The surface covered by the binder was a largely helical face of its target, a polymerase nucleotidyl transferase domain-containing protein from Sulfobacillus, bordered by strands and loops. Arginines gave much of this surface a positive charge, isoleucines offered greasy patches between them, and acidic residues lay toward one edge. The binder was an antibody Fv. Structures and binding effects alike were computed, not measured, and however plausible, they remain predictions.

Target: MNSKSVEDRVVERIVTHFPAVERIILFGSHARKDARPDSDWDFLIIMPSEERTIRRGIVIRQVARIPGIPMDFLVRTPSEVQDGFPMMANDIVNEGKILYERPH

Starting design: VH: EVKLLESGGGLVQPGGSQKLSCAASGFSVSSSWMSWVRQAPGKGLEWIGEIISDSGKTNYTPSLKDKFIISRDNAKNTLYLQMSKVRSEDTALYYCARETDYGFQYWGQGTTLTVSS VL: DIVMTQAAFSNPVTLGTSASISCRSSKSLVESDGSILLYWYLQKPGQSPQLLIYQLSNRFSGVPDRFSSSGSGTDFTLRISRVEAEDVGVYYCAQLAGDTATFGGGTKLEIK

This is the structural model for those sequences.
Amino acid sequence: MNSKSVEDRVVERIVTHFPAVERIILFGSHARKDARPDSDWDFLIIMPSEERTIRRGIVIRQVARIPGIPMDFLVRTPSEVQDGFPMMANDIVNEGKILYERPH
Amino acid sequence: EVKLLESGGGLVQPGGSQKLSCAASGFSVSSSWMSWVRQAPGKGLEWIGEIISDSGKTNYTPSLKDKFIISRDNAKNTLYLQMSKVRSEDTALYYCARETDYGFQYWGQGTTLTVSS
Amino acid sequence: DIVMTQAAFSNPVTLGTSASISCRSSKSLVESDGSILLYWYLQKPGQSPQLLIYQLSNRFSGVPDRFSSSGSGTDFTLRISRVEAEDVGVYYCAQLAGDTATFGGGTKLEIK
């Protein structure tokens, strides 16, 4: 139970509550393996959404955050990622560690 | 580089119709939340409405709901604002804006619609 | 619809001193995760609006640290320490918490 990694716990919670998630990517210092002990965990969630961009992360954080572990969740639709969405989305997709990819 | 360029303004008679355009580059309008915001001379900013990414659903300020139609042409990467039965109070500078995680981060220079009196 | 209220003019300030600009919302802007979806924009004379502050208190990239914002769920204040001539313009608060976005009426910064 408590032996699960941060990555595994986040993936399990998101996929359980949002079955339409297509991909979850870890990026930033934890993906590069140069994180300090208090560094944020940075996740990109690729899923369909009709929610306003600035509100998408709210429900994800409610489901997946772990008390005491600082985390950021970025949510993008598949088409937003395909189009080279600003905010370094291409770098995240190319350099990040894929934690989950929906079958098919 | 993200750029937004509004066009289609000019002089219009009361009761007429007008269609404004917002040409986008550096991103796809189909994958972005886009808004129209206007500013009457000497007045503040007034949000008109939006078209959401992917599905293209639209939302409007309630008092403006039946006056404006927001649409897009994904092949031309262009956002539109269609107005009908324009009145003198529709005289304004019309901006398009792109919403990001930071809010309305990108704005065009605006296009001016003048409704003759 | 969430109404955003601002005074049309700030109290006039001398260059190099502080200014405060108030904004009030008709409903709370606090989301379920505690974030507050309040935004500040500056429109300098003859220019398009530019983003200053996002989600209550976060400065957007390139915004000087003399700009700060704080508030509750319905009452908000933008503070500008050491006002400079380039700060002249109209300051708008905006909310993105409701079903629609709304701007305040704008507050013009006055310098003595």

Residues were numbered sequentially along each chain; those marked VH or VL belong to the binder, all others to the target. In the starting complex, VH E50 and E99 formed salt bridges with R52, VH D101 with R76, VL E31 with R55 and VL D33 with R61. At the acidic edge, VH S28 and S31 hydrogen-bonded to D83, and VH S53 to E80. This design was the first template.

Trial 1 combined VH S53→G with VL D33→R. VH S53 hydrogen-bonded to E80, while VL D33 packed against I58 and paired with R61. After these replacements, the binder was predicted to hold on to the target more loosely than the template did, so the template was kept. The variant's modelled pose was too uncertain for its new contacts to be read. A likely factor was the arginine at VL 33, which would have set like charges together near R61.

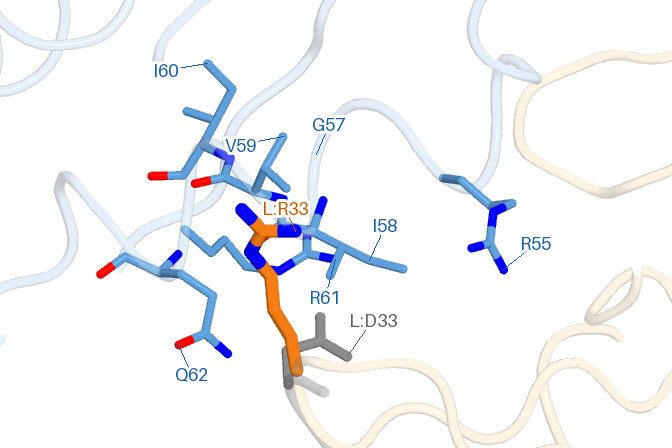
VL D33→R, with the variant laid onto the earlier pose: old side chain gray, new one orange, and target residues, including I58 and R61, blue. Throughout, dashed lines are the polar contacts of just the one model drawn; a bond that most other predictions lack is treated as absent in the text.

Trial 2 combined VH R98→V, where the arginine lay against P86, with VL A101→L, where the alanine had no steady contact. The pair was evaluated for its effect on binding to the target, and the predicted call was favorable; the variant became the template. VH V98 now packed on F85 and VL L101 on R52, while VH E99 reached I54 and VH D101 reached L74. Valine probably suited the nonpolar F85 better than a charged side chain would, although the two replacements were not separated.

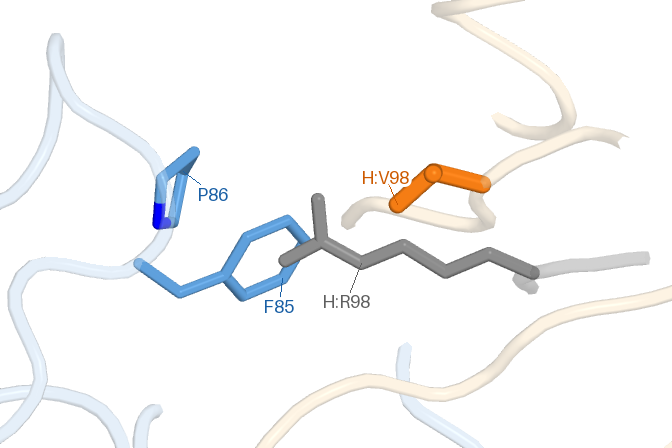
VH R98→V beside F85 and P86.

Trial 3 brought together VH S53→A, VH D101→E, VL E31→D and VL S35→Q. VH S53 came only near R56 and E80; VH D101 packed on L74 and paired with R76; VL E31 paired with R55 and packed on I58; VL S35 merely approached I58. In the modelled complex, the variant bound less favorably than the template, which was retained. VH E101 kept its salt bridge, added packing on T53 and hydrogen-bonded to the backbone of V75. VL D31, however, lost R55, and the contacts of VL S32 with Q62 and VL D33 with R61 also disappeared. The shorter acid at VL 31 may have reached R55 less readily, but the fault could not be assigned to one replacement.

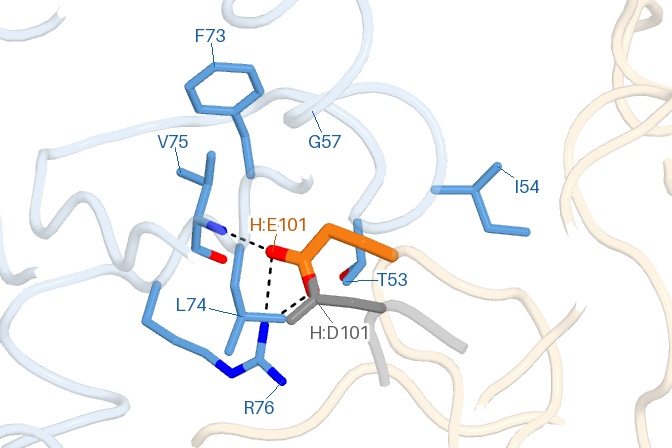
VH D101→E near T53, L74, V75 and R76.

Trial 4 paired VH S28→N with VH S30→R. VH S28 packed on D83, and VH S30 only approached it. The predicted effect on the binder's hold on the target was tighter, and both replacements were carried forward. VH N28 hydrogen-bonded to D83 and VH R30 formed a salt bridge with it; VH W33 and I52 also gained packing on E50, though VH D101 lost L74. Opposite charges offered a plausible reason for the gain.

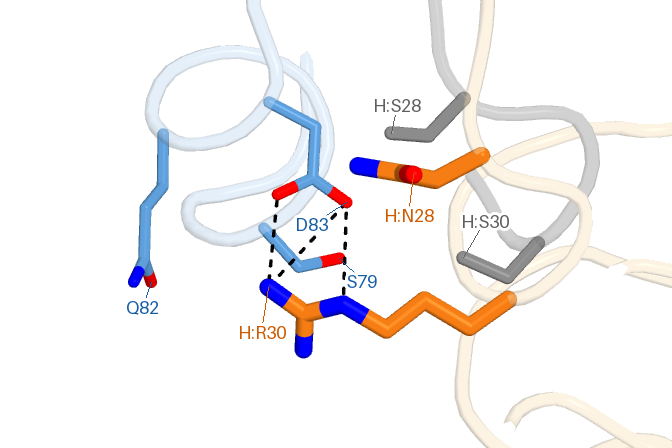
VH S28→N and S30→R around S79, Q82 and D83.

Trial 5 joined VH S31→V to VL L101→D. VH S31 packed on S79, E80 and D83 and hydrogen-bonded to D83, while VL L101 packed on R52. Swapping in both was expected to leave the binder a weaker binder of the target, and the template stood. VH V31 packed on E80, D83 and F85, and VL D101 gained a salt bridge with R52, yet VH N28 lost its side-chain contacts with D83. Valine's inability to hydrogen-bond to D83 may have contributed.

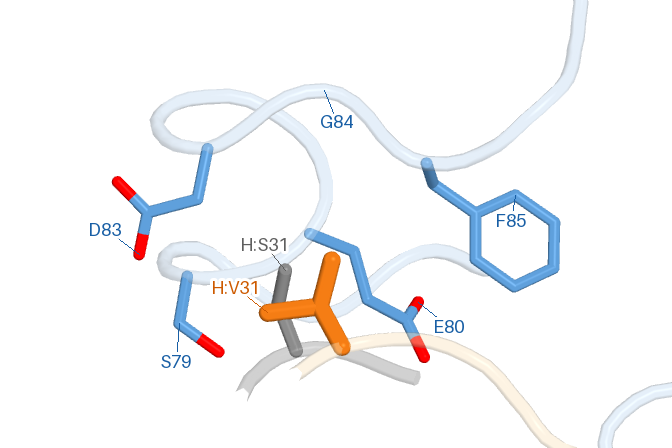
VH S31→V facing S79, E80, D83 and F85.

Trial 6 comprised VH S55→G, VH Y102→V, VL Y39→V and VL G98→E. VH S55 came close to E50 of the target, VH Y102 lay near I54, VL Y39 packed on I54, and VL G98 had no steady contact. Together they appeared, by prediction, to improve binding to the target, and the variant became the template. Both valines only approached I54, VH G55 touched nothing steadily, and the backbone of VL E98 hydrogen-bonded to R52. Elsewhere, VH V2 reached M87 and VH S53 packed on E80, whereas VH S31 lost its hydrogen bond to D83. These mixed changes did not clearly explain the gain.

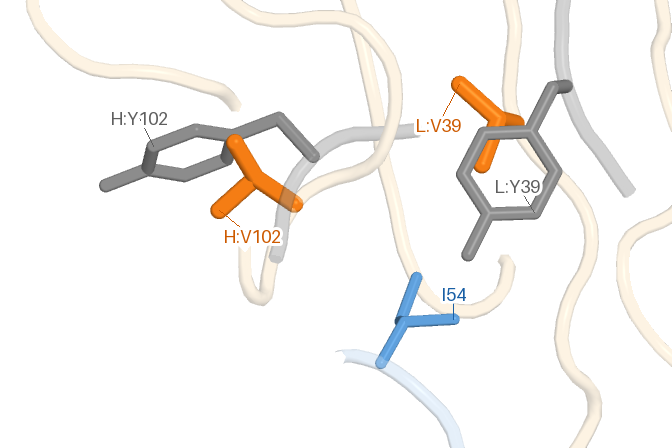
VL Y39→V and VH Y102→V near I54.

Trial 7 paired VH R30→D with VL S32→T. VH R30 contacted Q82 and formed a salt bridge with D83; VL S32 hydrogen-bonded to Q62. After the two replacements, the binder was predicted to hold on to the target about as tightly as the template did, and the template was kept. VH D30 placed a like charge close to D83, while VL T32 retained the hydrogen bond to Q62 and added one from its backbone. The contacts did not show why the unfavorable charge cost so little.

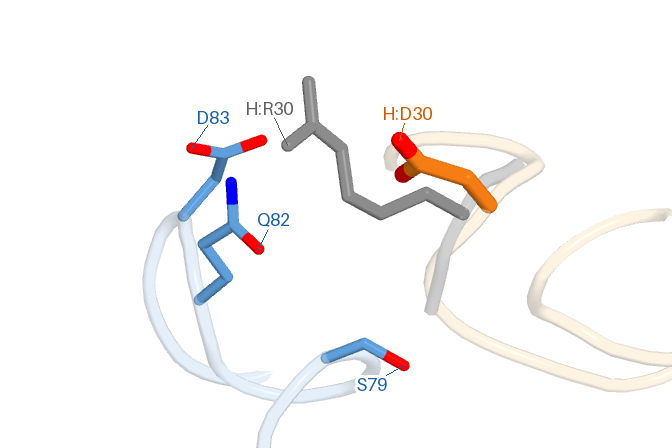
VH R30→D near S79, Q82 and D83.

Trial 8 included VH N28→T, VH E50→T, VL S32→H and VL D99→N. The original residues hydrogen-bonded to D83, paired with R52, hydrogen-bonded to Q62 and, through the backbone of VL D99, hydrogen-bonded to R52. The set was evaluated for its effect on binding to the target, and the predicted call was unfavorable; the template did not change. VH T28 still packed on D83 and hydrogen-bonded to its backbone, but the other three new residues made only slight contact. The combined loss of polar contacts may have mattered, though no single culprit could be named.

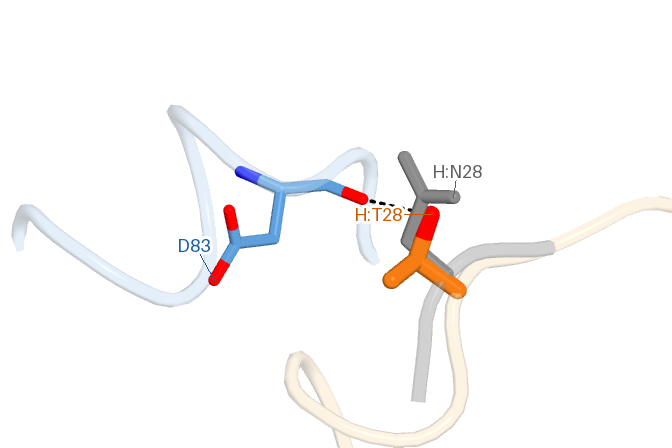
VH N28→T at D83.

Trial 9 combined VH D101→E, VL L96→F, VL D99→P and VL L101→V. VH D101 packed on L74 and paired with R76, VL L96 packed on R52 and I54, the backbone of VL D99 hydrogen-bonded to R52, and VL L101 packed on R52. In the modelled complex, the variant bound more favorably than the template and replaced it. VH E101 kept both contacts and added T53; VL F96 and P99 preserved those of their predecessors, while VL V101 only approached R52. VH E99 also gained packing on T53 and hydrogen bonds to the backbone of T53 and I54. The longer acid at VH 101 plausibly covered more surface without losing its charge pair, though it had also belonged to the weaker set in trial 3.

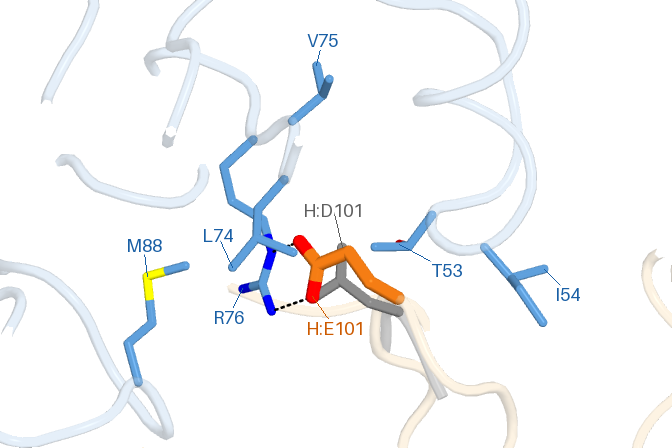
VH D101→E among T53, L74 and R76.

Trial 10 paired VH S53→N with VL D33→N. VH S53 packed on and hydrogen-bonded to E80. VL D33 packed on I58 and Q62, paired with R61 and hydrogen-bonded to R65 through its backbone. The predicted effect on the binder's hold on the target was looser, and the template remained. Both asparagines kept their packing, but the hydrogen bond to E80, the salt bridge to R61 and the contact with R65 were lost. A neutral side chain at VL 33 probably could not replace the charge facing R61.

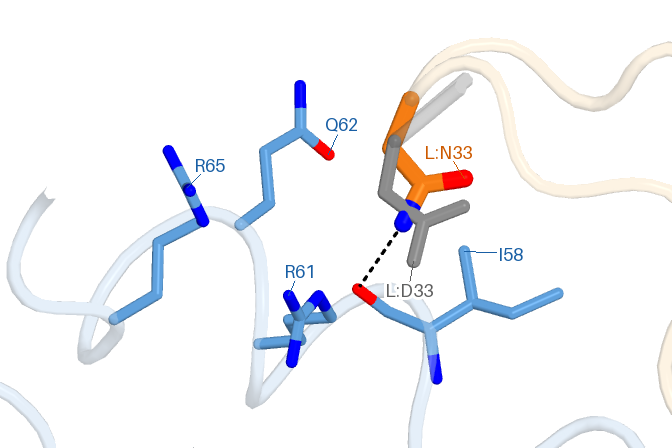
VL D33→N near I58, R61, Q62 and R65.

Trial 11 brought in VH E50→H, VH V102→L, VL S32→D and VL L37→V. VH E50 paired with R52, VH V102 lay near I54, VL S32 hydrogen-bonded to Q62, and VL L37 packed on R55. Swapping in the set was expected to leave the binder an equally good binder of the target, and the template was not replaced. VL V37 packed on both I54 and R55, but the other new residues made only marginal contact, and VH E99 lost its contacts with T53 and I54. The contacts alone did not account for the even result.

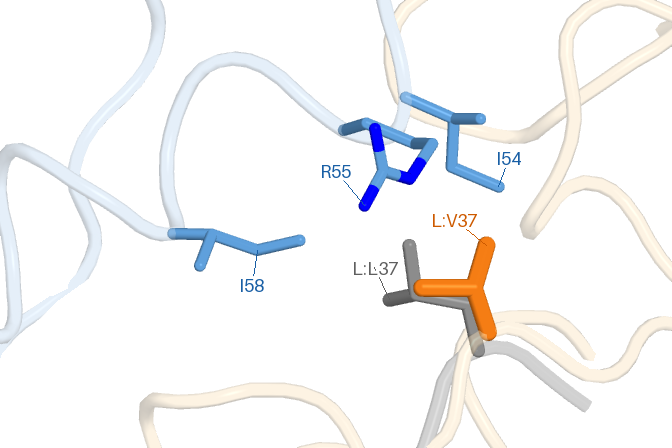
VL L37→V beside I54, R55 and I58.

Trial 12 comprised VH D54→G, VL S35→V, VL L37→N and VL A97→T. VH D54 hydrogen-bonded to S79, VL S35 to R61 and the backbone of VL A97 to R55, where VL L37 also packed. The set appeared, by prediction, to have no effect on binding to the target, and the template was retained. VH G54 only approached S79, VL V35 packed on R61, VL N37 packed on I54, and VL T97 kept the backbone hydrogen bond. That bond did not require alanine's side chain, which may explain the tolerance there.

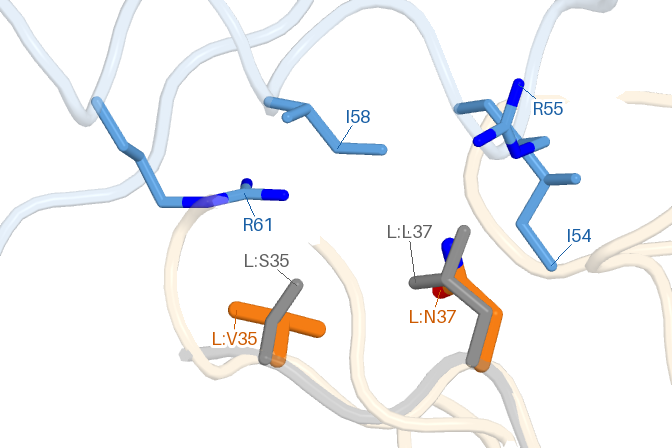
VL S35→V and L37→N near I54, R55 and R61.

Trial 13 combined VH F27→L, VH E50→L, VL D33→G and VL A97→L. VH F27 packed on M87, VH E50 paired with R52, VL D33 engaged I58, Q62, R61 and R65, and the backbone of VL A97 hydrogen-bonded to R55. After these replacements, the binder was predicted to hold on to the target more loosely than the template did, and the template stayed in place. VH L27 packed on P86 and M87, and VL L97 kept its backbone bond, but VH L50 only approached R52, and VL G33 offered just a backbone hydrogen bond to Q62. The loss of two acidic side chains facing arginines was a reasonable, though unisolated, explanation.

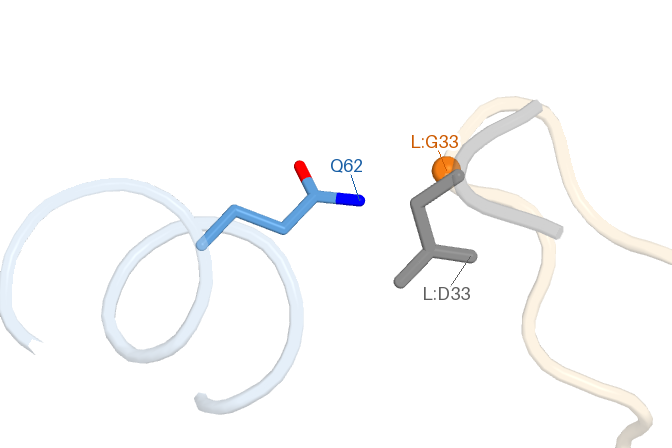
VL D33→G at Q62, with the old binder laid onto the new pose.

Trial 14 joined VH E50→D, VH E101→L, VL D33→H and VL Q55→Y. VH E50 paired with R52, VH E101 packed on T53 and L74 and paired with R76, VL D33 held its network around R61, and VL Q55 only approached R61. The set was evaluated for its effect on binding to the target, and the predicted call was strongly unfavorable; the template was kept. VH D50 preserved its salt bridge, and VL Y55 gained packing on I54 and I58. VH L101, however, kept only L74, and VL H33 only I58 and Q62. Losing the charge pairs with R76 and R61 probably outweighed the added packing.

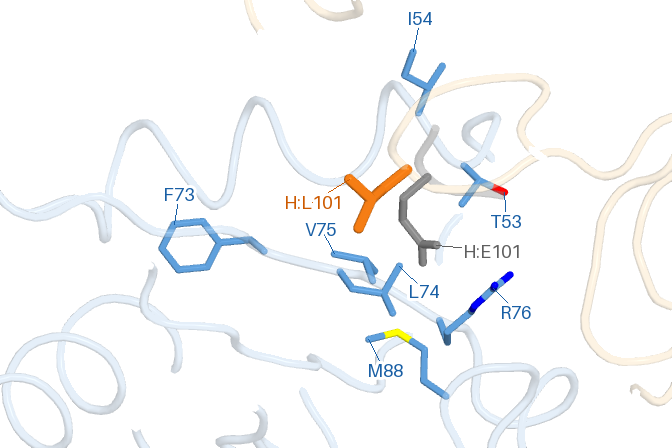
VH E101→L near T53, L74 and R76.

Trial 15 brought together VH T100→D, VH E101→D, VL E31→D and VL F96→M. VH T100 came near T53, I54 and R76; VH E101 packed on T53 and L74 and paired with R76; VL E31 paired with R55 and packed on I58; VL F96 packed on R52 and I54. In the modelled complex, the variant bound less favorably than the template, which was not replaced. VH D101, VL D31 and VL M96 largely preserved the earlier contacts, but T53 was lost at VH 101, and VH E99 lost its packing on R52 and its hydrogen bond to the T53 backbone. The shorter acid at VH 101 may have covered less of the surface.

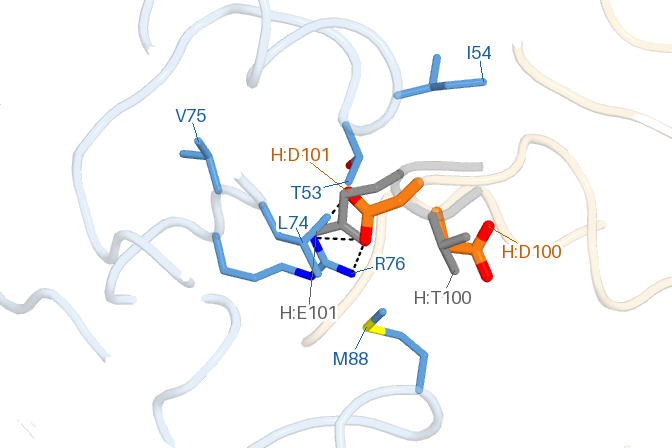
VH T100→D and E101→D near T53, I54, L74 and R76.

The best design overall was the variant from trial 9, predicted to bind far better than the starting design.

Final design: VH: EVKLLESGGGLVQPGGSQKLSCAASGFNVRSSWMSWVRQAPGKGLEWIGEIISDGGKTNYTPSLKDKFIISRDNAKNTLYLQMSKVRSEDTALYYCAVETEVGFQYWGQGTTLTVSS VL: DIVMTQAAFSNPVTLGTSASISCRSSKSLVESDGSILLVWYLQKPGQSPQLLIYQLSNRFSGVPDRFSSSGSGTDFTLRISRVEAEDVGVYYCAQFAEPTVTFGGGTKLEIK

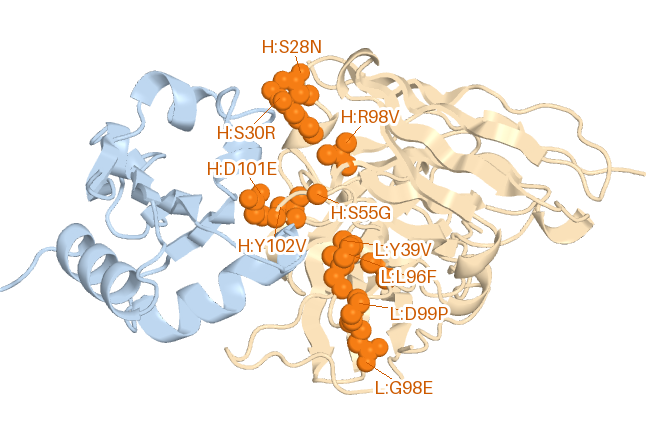
The whole final complex, with the target pale blue, the binder pale orange, and side chains that differ from the start shown as orange spheres.

Above all, the predictions favored acidic side chains facing the target's arginines. VL D33, opposite R61, was the most consistent case: arginine, asparagine, glycine and histidine there all belonged to weaker sets. VH 101 favored an acid for R76, with glutamate also reaching T53, although the evidence for glutamate over aspartate was mixed. VL E31 was best left long, since both sets containing aspartate there fared worse. The salt bridge from VH E50 to R52 looked less decisive, because a set with histidine there held even, while one with aspartate kept the bridge and still fared far worse.

At the acidic edge, small or polar side chains at VH 28, 31 and 53 remained the safer choice for contacts with D83 and E80. VH R30 suited D83 by charge, but its reversal cost little. Nonpolar side chains were favored at VH 98, near F85 and M87, and at VL 96, against R52 and I54. VL 32, 35 and 37 tolerated some changes. The main things to avoid were removing the acids that face R61 and R76, placing positive charge beside the arginines, and assuming that a new contact would repay a lost charge pair. Because every trial combined replacements, these preferences remain inferences, not isolated effects.